# Redesigning a Minibinder Interface on Conserved Virulence Factor B

## The starting design and its seat on the target

The target was conserved virulence factor B from Bacteroidota; the chain modelled may be a single domain of it. The binder was a 76-residue minibinder. Everything reported here about structure or binding was computed from modelled complexes, and nothing was measured.

Target sequence: MTGYVKNIREDMGLDLSLQKIGIQHLVDTTDKVLDYLQKNEGVLALTDDSTPEEIKKKLNMSKKAFKKSIGILYKQRMIRIEKDGVYLV

Starting design: SELRRKVYRVLERYRRYFGDGSQDRQYNFFINSILDDEDETREELRDYVEILVDIAEDAIEEGIAEEFVEELRRLF

The two are predicted to dock like this:
């Protein structure tokens, strides 16, 4: 089960994504999520069921931006998603 | 969009292979993101699909994962 070969696909550096439409906004919101995790012992008590109000309150961002930021961090292997929240790996 | 719905149907069909653990929860998070974003671009949809493929390749048997990837690849 551990014998898989992980292709480090493309997406090497954060700099590569700064040029895409809307990328500067996603970099800001992704940094907010990471900053929150680092300041709260690696835990963010938000899920896909969290309301937009809860997300706005904790992170000052839309639910859409939150989910996309989580996708970016997951793709970078920096978080895991659990039933009760998001965790720094 | 019609592409989004086709993608979602494939994702739901393969869901039963993930069990009830952490990988199932991650899979569901990103499936629901596809459902919630009706205005997503083709590229945004592809980004979510890549995450879901990655989860599936870690979570399910390689032969089944290969079929899953092939079905999704045909849509794009």
């Amino acid at each position: 089960m551990t014998g898989y070969v992980k292709n480090i696909r493309e997406d090497m550096g954060l700099d590569l994504s700064l040029q895409k439409i809307g990328i500067q906004h996603l970099v800001d919101t992704t940094d907010k999520v990471l900053d929150y995790l680092q300041k709260n012992e690696g835990v963010l008590a938000l899920t896909d069921d969290s309301t937009p109000e809860e997300i706005k309150k904790k992170l000052n961002m839309s639910k859409k931006a939150f989910k996309k930021s989580i996708g970016i961090l997951y793709k970078q292997r920096m978080i895991r998603i659990e039933k009760d929240g998001v965790y720094l790996v | 969009s019609e592409l989004r719905r086709k993608v979602y149907r494939v994702l739901e069909r393969y869901r039963r292979y993930f069990g009830d653990g952490s990988q199932d929860r991650q899979y569901n998070f990103f499936i629901n993101s596809i459902l919630d974003d009706e205005d997503e671009t083709r590229e945004e949809l592809r980004d979510y699909v890549e995450i879901l493929v990655d989860i599936a390749e870690d979570a399910i048997e390689e032969g089944i994962a290969e079929e899953f990837v092939e079905e999704l690849r045909r849509l794009f």

The starting design sat with helices 2 and 3 and the loop between them against a target helix running from Lys64 to Lys75, and against the nearby strand residues Ile81 and Glu82. On binder helix 2, Phe29 and Phe30 lay over a greasy patch that included target Phe66, Ile70 and Ile81. Binder acids in the loop and on helix 3 faced target lysines. Each design below was built on the incumbent, the best design up to that point.

## Helices 3 and 2 against the target's central helix

The first design combined Asp47Leu + Ile51Pro, both on binder helix 3. It was predicted to bind far better than the starting design and became the incumbent. Asp47 had only grazed target Lys75, whereas Leu47 lay against target Ile23, Lys68 and Ile72. Pro51 kept the contacts of Ile51 with Gly71 and Tyr74 but not the one with Lys75. Elsewhere, binder Glu40 gained a salt bridge with target Lys68. A nonpolar side chain probably suits the isoleucines near position 47 better than an acid, though the two substitutions were not tested apart.

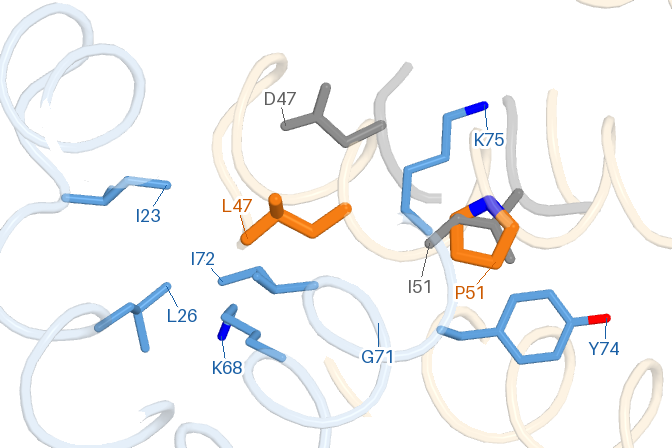
Close-up of Asp47Leu + Ile51Pro, with the old side chains in gray, the new ones in orange and target residues including Ile23, Lys68, Ile72 and Tyr74 in blue. Only one of the repeated predictions is pictured each time, with dashes for its possible hydrogen bonds; a bond that most other predictions lack is treated as absent in the text.

The next design carried Gln26Met + Phe29His on binder helix 2. The calculation strongly disfavored it, and the incumbent stayed. Gln26 had rested on target Tyr74 and Ile81, with its side chain hydrogen-bonded to the backbone of Ile81. Phe29 had touched target Asp48, Phe66, Lys67, Ile70 and Ile81. The new complex could not be placed reliably, so there are no new contacts to compare. Histidine is more polar than phenylalanine, which may fit this mostly greasy site poorly, but the share of each substitution is unknown.

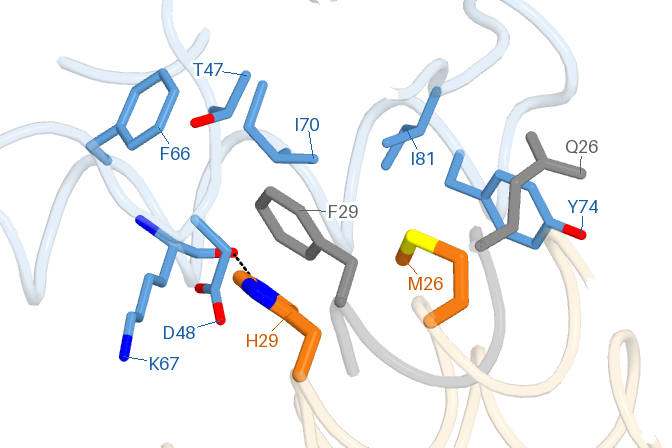
Close-up of Gln26Met + Phe29His, with target residues including Phe66, Ile70, Tyr74 and Ile81.

Tyr48Trp, a single substitution on binder helix 3, was predicted to weaken binding severely and was not kept. Tyr48 had lain across target Lys67 and Lys68. With tryptophan no dependable pose emerged, and the larger side chain may simply have lacked room.

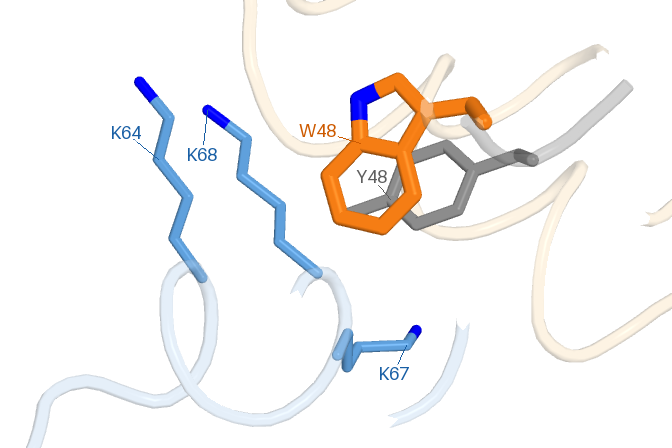
Close-up of Tyr48Trp, with target Lys64, Lys67 and Lys68.

Gln26Asn shortened the helix 2 side chain without changing its chemical type. Predicted affinity decreased greatly, and the incumbent was retained. Yet Asn26 kept every listed contact of Gln26: target Tyr74, Ile81 and the hydrogen bond to the backbone of Ile81. The differences lay elsewhere, where binder Phe29 lost target Phe66 and binder Glu40 lost its salt bridge with Lys68. The contacts at position 26 itself do not explain the size of the drop.

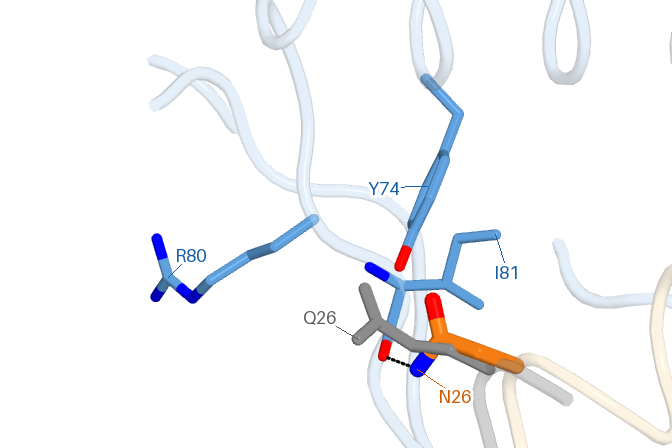
Close-up of Gln26Asn, with target Tyr74, Arg80 and Ile81.

## The inter-helix loop and its flanks

Asp37Glu, in the binder loop, was predicted to be tolerated, with binding about the same; the incumbent kept Asp37. The aspartate had touched target Lys64 and formed a salt bridge with Lys67. Glutamate bridged both lysines. The two residues carry the same charge, which probably accounts for the small effect, and the extra bridge brought no predicted gain.

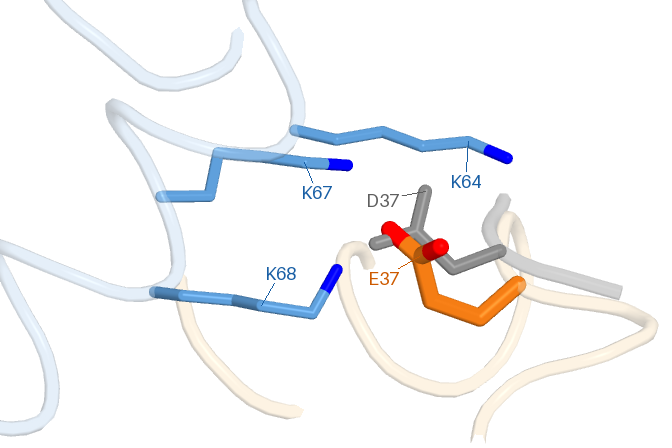
Close-up of Asp37Glu, with target Lys64, Lys67 and Lys68.

Arg25Ala was made near the start of binder helix 2. It was predicted to be advantageous, and the design became the new incumbent. Arg25 had formed a salt bridge with target Glu82 while lying against Lys83. Ala25 gave up that bridge but touched target Ile81, Glu82 and Lys83. Other changes were mixed: binder Pro51 gained Lys75, while Phe30 lost Ile70 and Asp36 lost its salt bridge with Lys67. Removing a positive charge beside Lys83 may have helped.

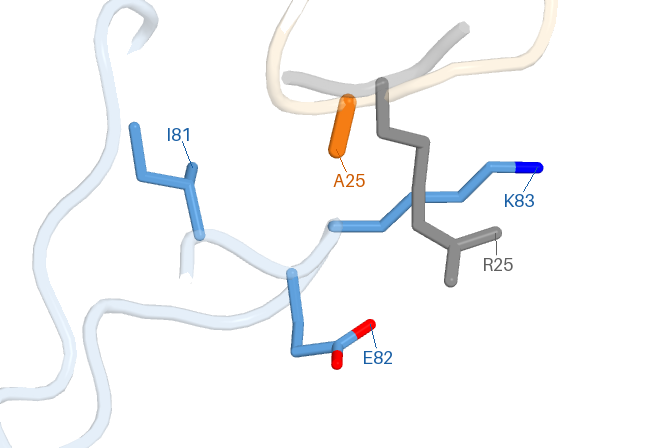
Close-up of Arg25Ala, with target Ile81, Glu82 and Lys83.

Glu40Gln + Glu44Gln + Leu47Asn altered the loop and helix 3 together. The combination was predicted to be highly damaging and was dropped. Glu40 had held target Lys68 through a salt bridge, and Gln40 held nothing consistently. Glu44 had touched Lys68 and hydrogen-bonded to target His25; Gln44 stayed on Lys68, now with a hydrogen bond there, but lost His25. Leu47 had covered target Ile23, Lys68 and Ile72, while Asn47 offered only a hydrogen bond to Lys75. New polar contacts from binder Ser33, Asp36 and Asp37 to nearby lysines did not offset the change. The loss of negative charge and of greasy surface probably both mattered, in unknown proportion.

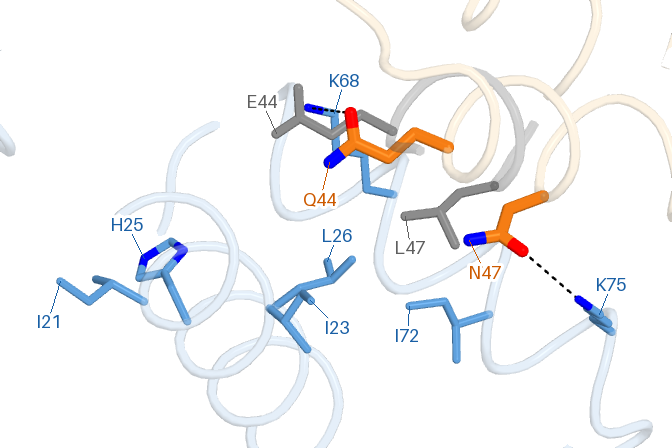
Close-up of Glu44Gln and Leu47Asn, with target residues including Ile23, His25, Lys68, Ile72 and Lys75.

Pro51Lys placed a long, charged side chain in the middle of binder helix 3. The calculation disfavored it by a wide margin, and Pro51 remained. The proline had rested against target Gly71, Tyr74 and Lys75. No trustworthy arrangement was found for the lysine version. Like charges on binder Lys51 and target Lys75 are a plausible cause.

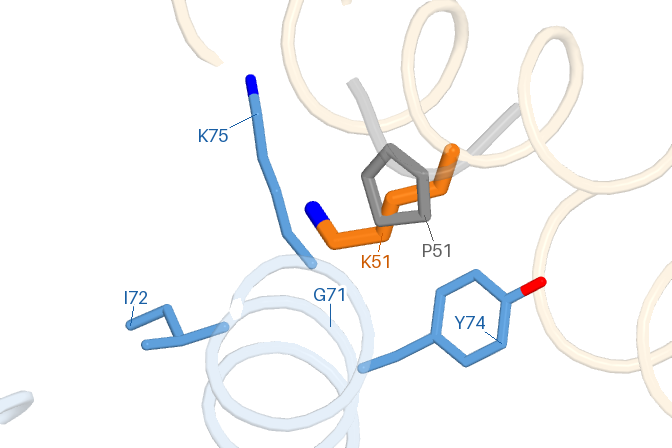
Close-up of Pro51Lys, with target Gly71, Ile72, Tyr74 and Lys75.

Glu40Gln was then tried alone in the binder loop. It was predicted to bind worse, though the loss was smaller than in the earlier triple substitution, and the incumbent stood. Gln40 lost the salt bridge with target Lys68 and kept only a marginal contact there. Binder Ser33 gained a hydrogen bond to Lys67, and Asp37 exchanged its salt bridge with Lys67 for one with Lys64. The missing negative charge is the likeliest reason. It also suggests that Glu44Gln, Leu47Asn or both added to the triple design's deficit.

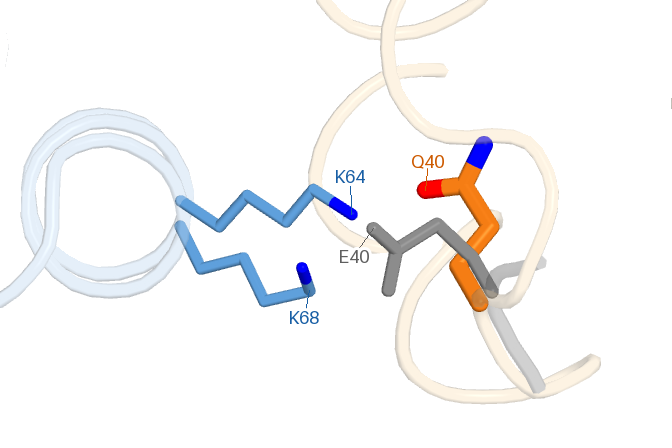
Close-up of Glu40Gln, with target Lys64 and Lys68.

## Helices 2 and 3 around Lys75 and Ile81

Phe29Trp + Leu47Phe + Glu50Lys enlarged two greasy side chains and reversed one charge. Predicted affinity fell sharply, so none of the three was carried forward. In the incumbent, Phe29 filled the patch around target Phe66, Ile70 and Ile81, Leu47 covered Ile23 and Ile72, and Glu50 lay against Lys75. The new complex had no dependable pose. Lys50 would bring like charge towards Lys75, a likely handicap, but the three effects cannot be separated.

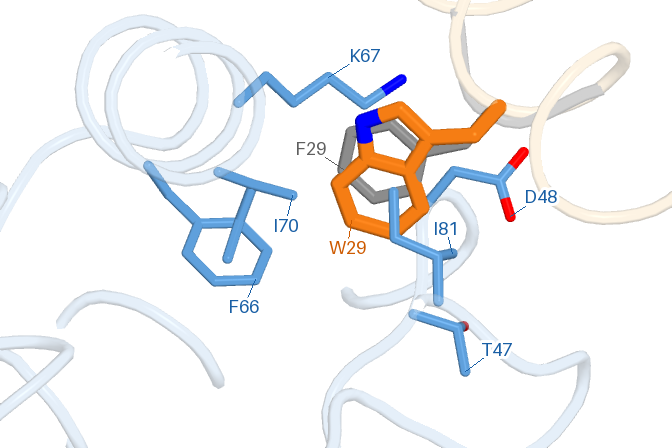
Close-up of Phe29Trp, with target residues including Phe66, Lys67, Ile70 and Ile81.

Gln23Arg + Phe30Tyr + Glu50Asp made three milder exchanges. This design too was predicted to bind far worse, and the incumbent was unchanged. Gln23 had only brushed target Lys83, Phe30 had lain against Gly71, Tyr74 and Ile81, and Glu50 against Lys75. Again the model settled on no reliable placement. Arginine near Lys83 adds like charge, and tyrosine adds a polar group to a greasy contact; either might contribute.

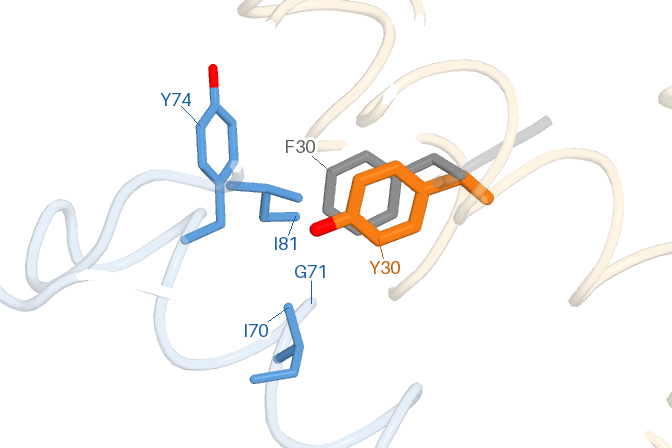
Close-up of Phe30Tyr, with target Ile70, Gly71, Tyr74 and Ile81.

Val7Leu + Gln26Ala + Asp54Met touched all three binder helices. The set was predicted to strengthen binding, and all three substitutions entered the new incumbent. Position 7 had no lasting contact with the target before or after. Ala26 lost the hydrogen bond to the backbone of Ile81 but still rested on target Tyr74 and Ile81. Asp54 had formed salt bridges with target Lys75 and Arg77; Met54 replaced them with contacts to Tyr74, Lys75 and Arg77. Binder Phe29 also gained Thr47, and Phe30 regained Ile70. Added nonpolar contact with Tyr74 may have outweighed the lost polar bonds, though no single substitution can be credited.

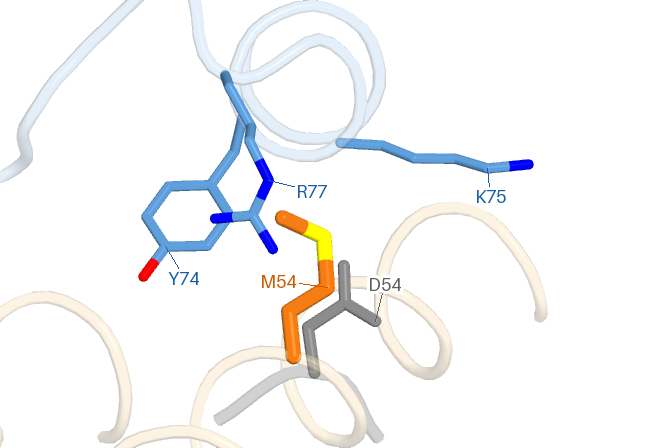
Close-up of Asp54Met, with target Tyr74, Lys75 and Arg77.

Phe29Ile + Glu50Tyr + Pro51Val changed one residue on helix 2 and two on helix 3. It was predicted to be severely damaging, and the incumbent held. Ile29 kept target Asp48, Lys67 and Ile70 but lost Thr47, Phe66 and Ile81. Tyr50 still touched Lys75, without the salt bridge made by Glu50. Val51 retained the proline's contacts with Gly71 and Tyr74. The binder also moved on the target, and Phe30 lost Tyr74. Isoleucine's smaller, nonaromatic side chain probably covers less of the patch, but the effects remain entangled.

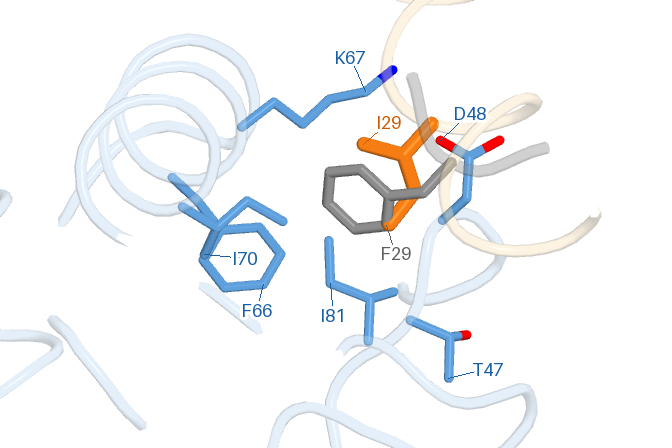
Close-up of Phe29Ile, with target residues including Thr47, Phe66, Ile70 and Ile81.

## Leu52, Leu47 and Phe29 in the two helices

Leu52Ala trimmed a helix 3 side chain that did not contact the target. Even so, it was predicted to weaken binding, and leucine was kept. Binder Ala25 lost its contact with target Ile81, and Glu40 no longer lay against Lys68. Leu52 may help hold the binder's own helices together, but the contacts do not establish this.

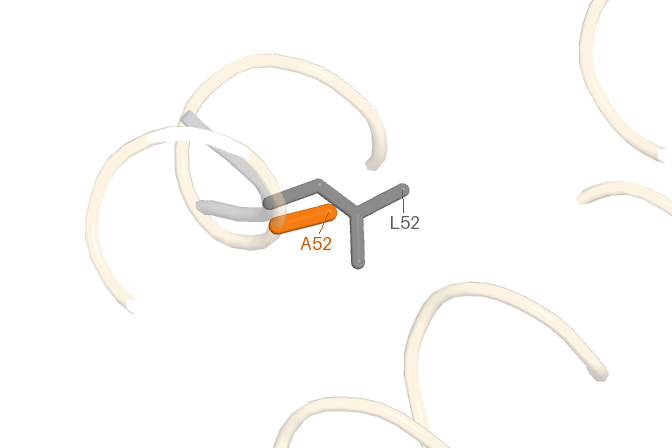
Close-up of Leu52Ala, where no target residue is close enough to be drawn.

Glu12Lys + Asp36Glu + Leu47Met spread three changes across the binder. The calculation disfavored the design heavily, and none was adopted. Position 12 made no lasting target contact in either form. Glu36 gained salt bridges with target Lys63 and Lys67 but came close to target Asp49, which has the same charge. Met47 kept Lys68 and Ile72 and exchanged Ile23 for Leu26. Binder Met54 lost Tyr74. Repulsion between Glu36 and Asp49 may have contributed, but the cause cannot be assigned to one substitution.

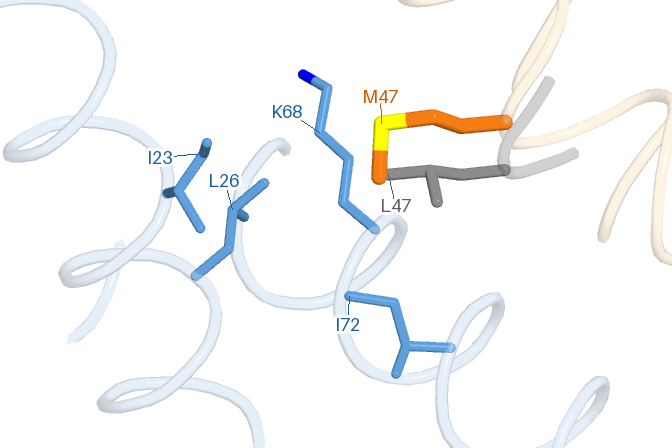
Close-up of Leu47Met, with target Ile23, Leu26, Lys68 and Ile72.

Phe29Lys + Glu44Lys introduced two positive charges. It was predicted to bind far worse and was rejected. Phe29 had covered target Thr47, Asp48, Phe66, Lys67, Ile70 and Ile81, and Glu44 had lain against Lys68. No reliable pose was obtained. A charged side chain in the greasy patch and like charge beside Lys68 are both plausible problems.

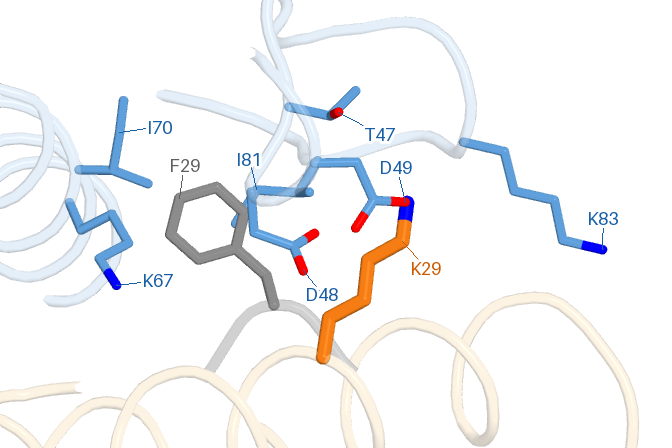
Close-up of Phe29Lys, with the variant laid onto the earlier design's pose and target residues including Asp48, Lys67, Ile70 and Ile81.

## The resulting interface

The best design overall was therefore the one completed by Val7Leu + Gln26Ala + Asp54Met, which also carried Asp47Leu, Ile51Pro and Arg25Ala. It was predicted to bind far better than the starting design, through an interface modelled with confidence.

Final design: SELRRKLYRVLERYRRYFGDGSQDAAYNFFINSILDDEDETREELRLYVEPLVMIAEDAIEEGIAEEFVEELRRLF

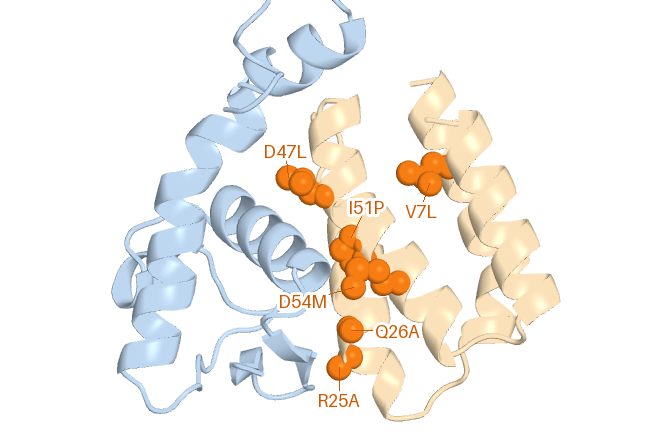
The whole final complex, with the target in pale blue, the binder in pale orange and the side chains that differ from the start as orange spheres.

## What this target favors in a binder

The predictions favor an aromatic anchor on binder helix 2. Phe29 covered target Phe66, Ile70 and Ile81, and every design replacing it, with histidine, tryptophan, isoleucine or lysine, fared far worse, though always alongside other substitutions. Phe30 extends this contact to Gly71 and Tyr74. Beside them, small Ala25 was favored on its own. Ala26 was accepted within a successful combination, whereas asparagine there was strongly disfavored for reasons the contacts leave open.

On helix 3, the predictions favor nonpolar Leu47 against target Ile23 and Ile72, Tyr48 over Lys67 and Lys68, Pro51 against Gly71 and Tyr74, and Met54 near Tyr74. The support for Tyr48 and against lysine at position 51 comes from single substitutions; the rest comes from combinations. Leu52 also appears worth keeping, although it does not touch the target.

Around this greasy core, the target's lysines favor acidic partners. Glu40 has the clearest support, Asp37 can be aspartate or glutamate, and Glu44 and Glu50 fit the same pattern with less certainty. The predictions advise against adding positive charge near target Lys68, Lys75 or Lys83, and against assuming that more salt bridges or hydrogen bonds mean stronger binding: several designs gained them without any predicted benefit.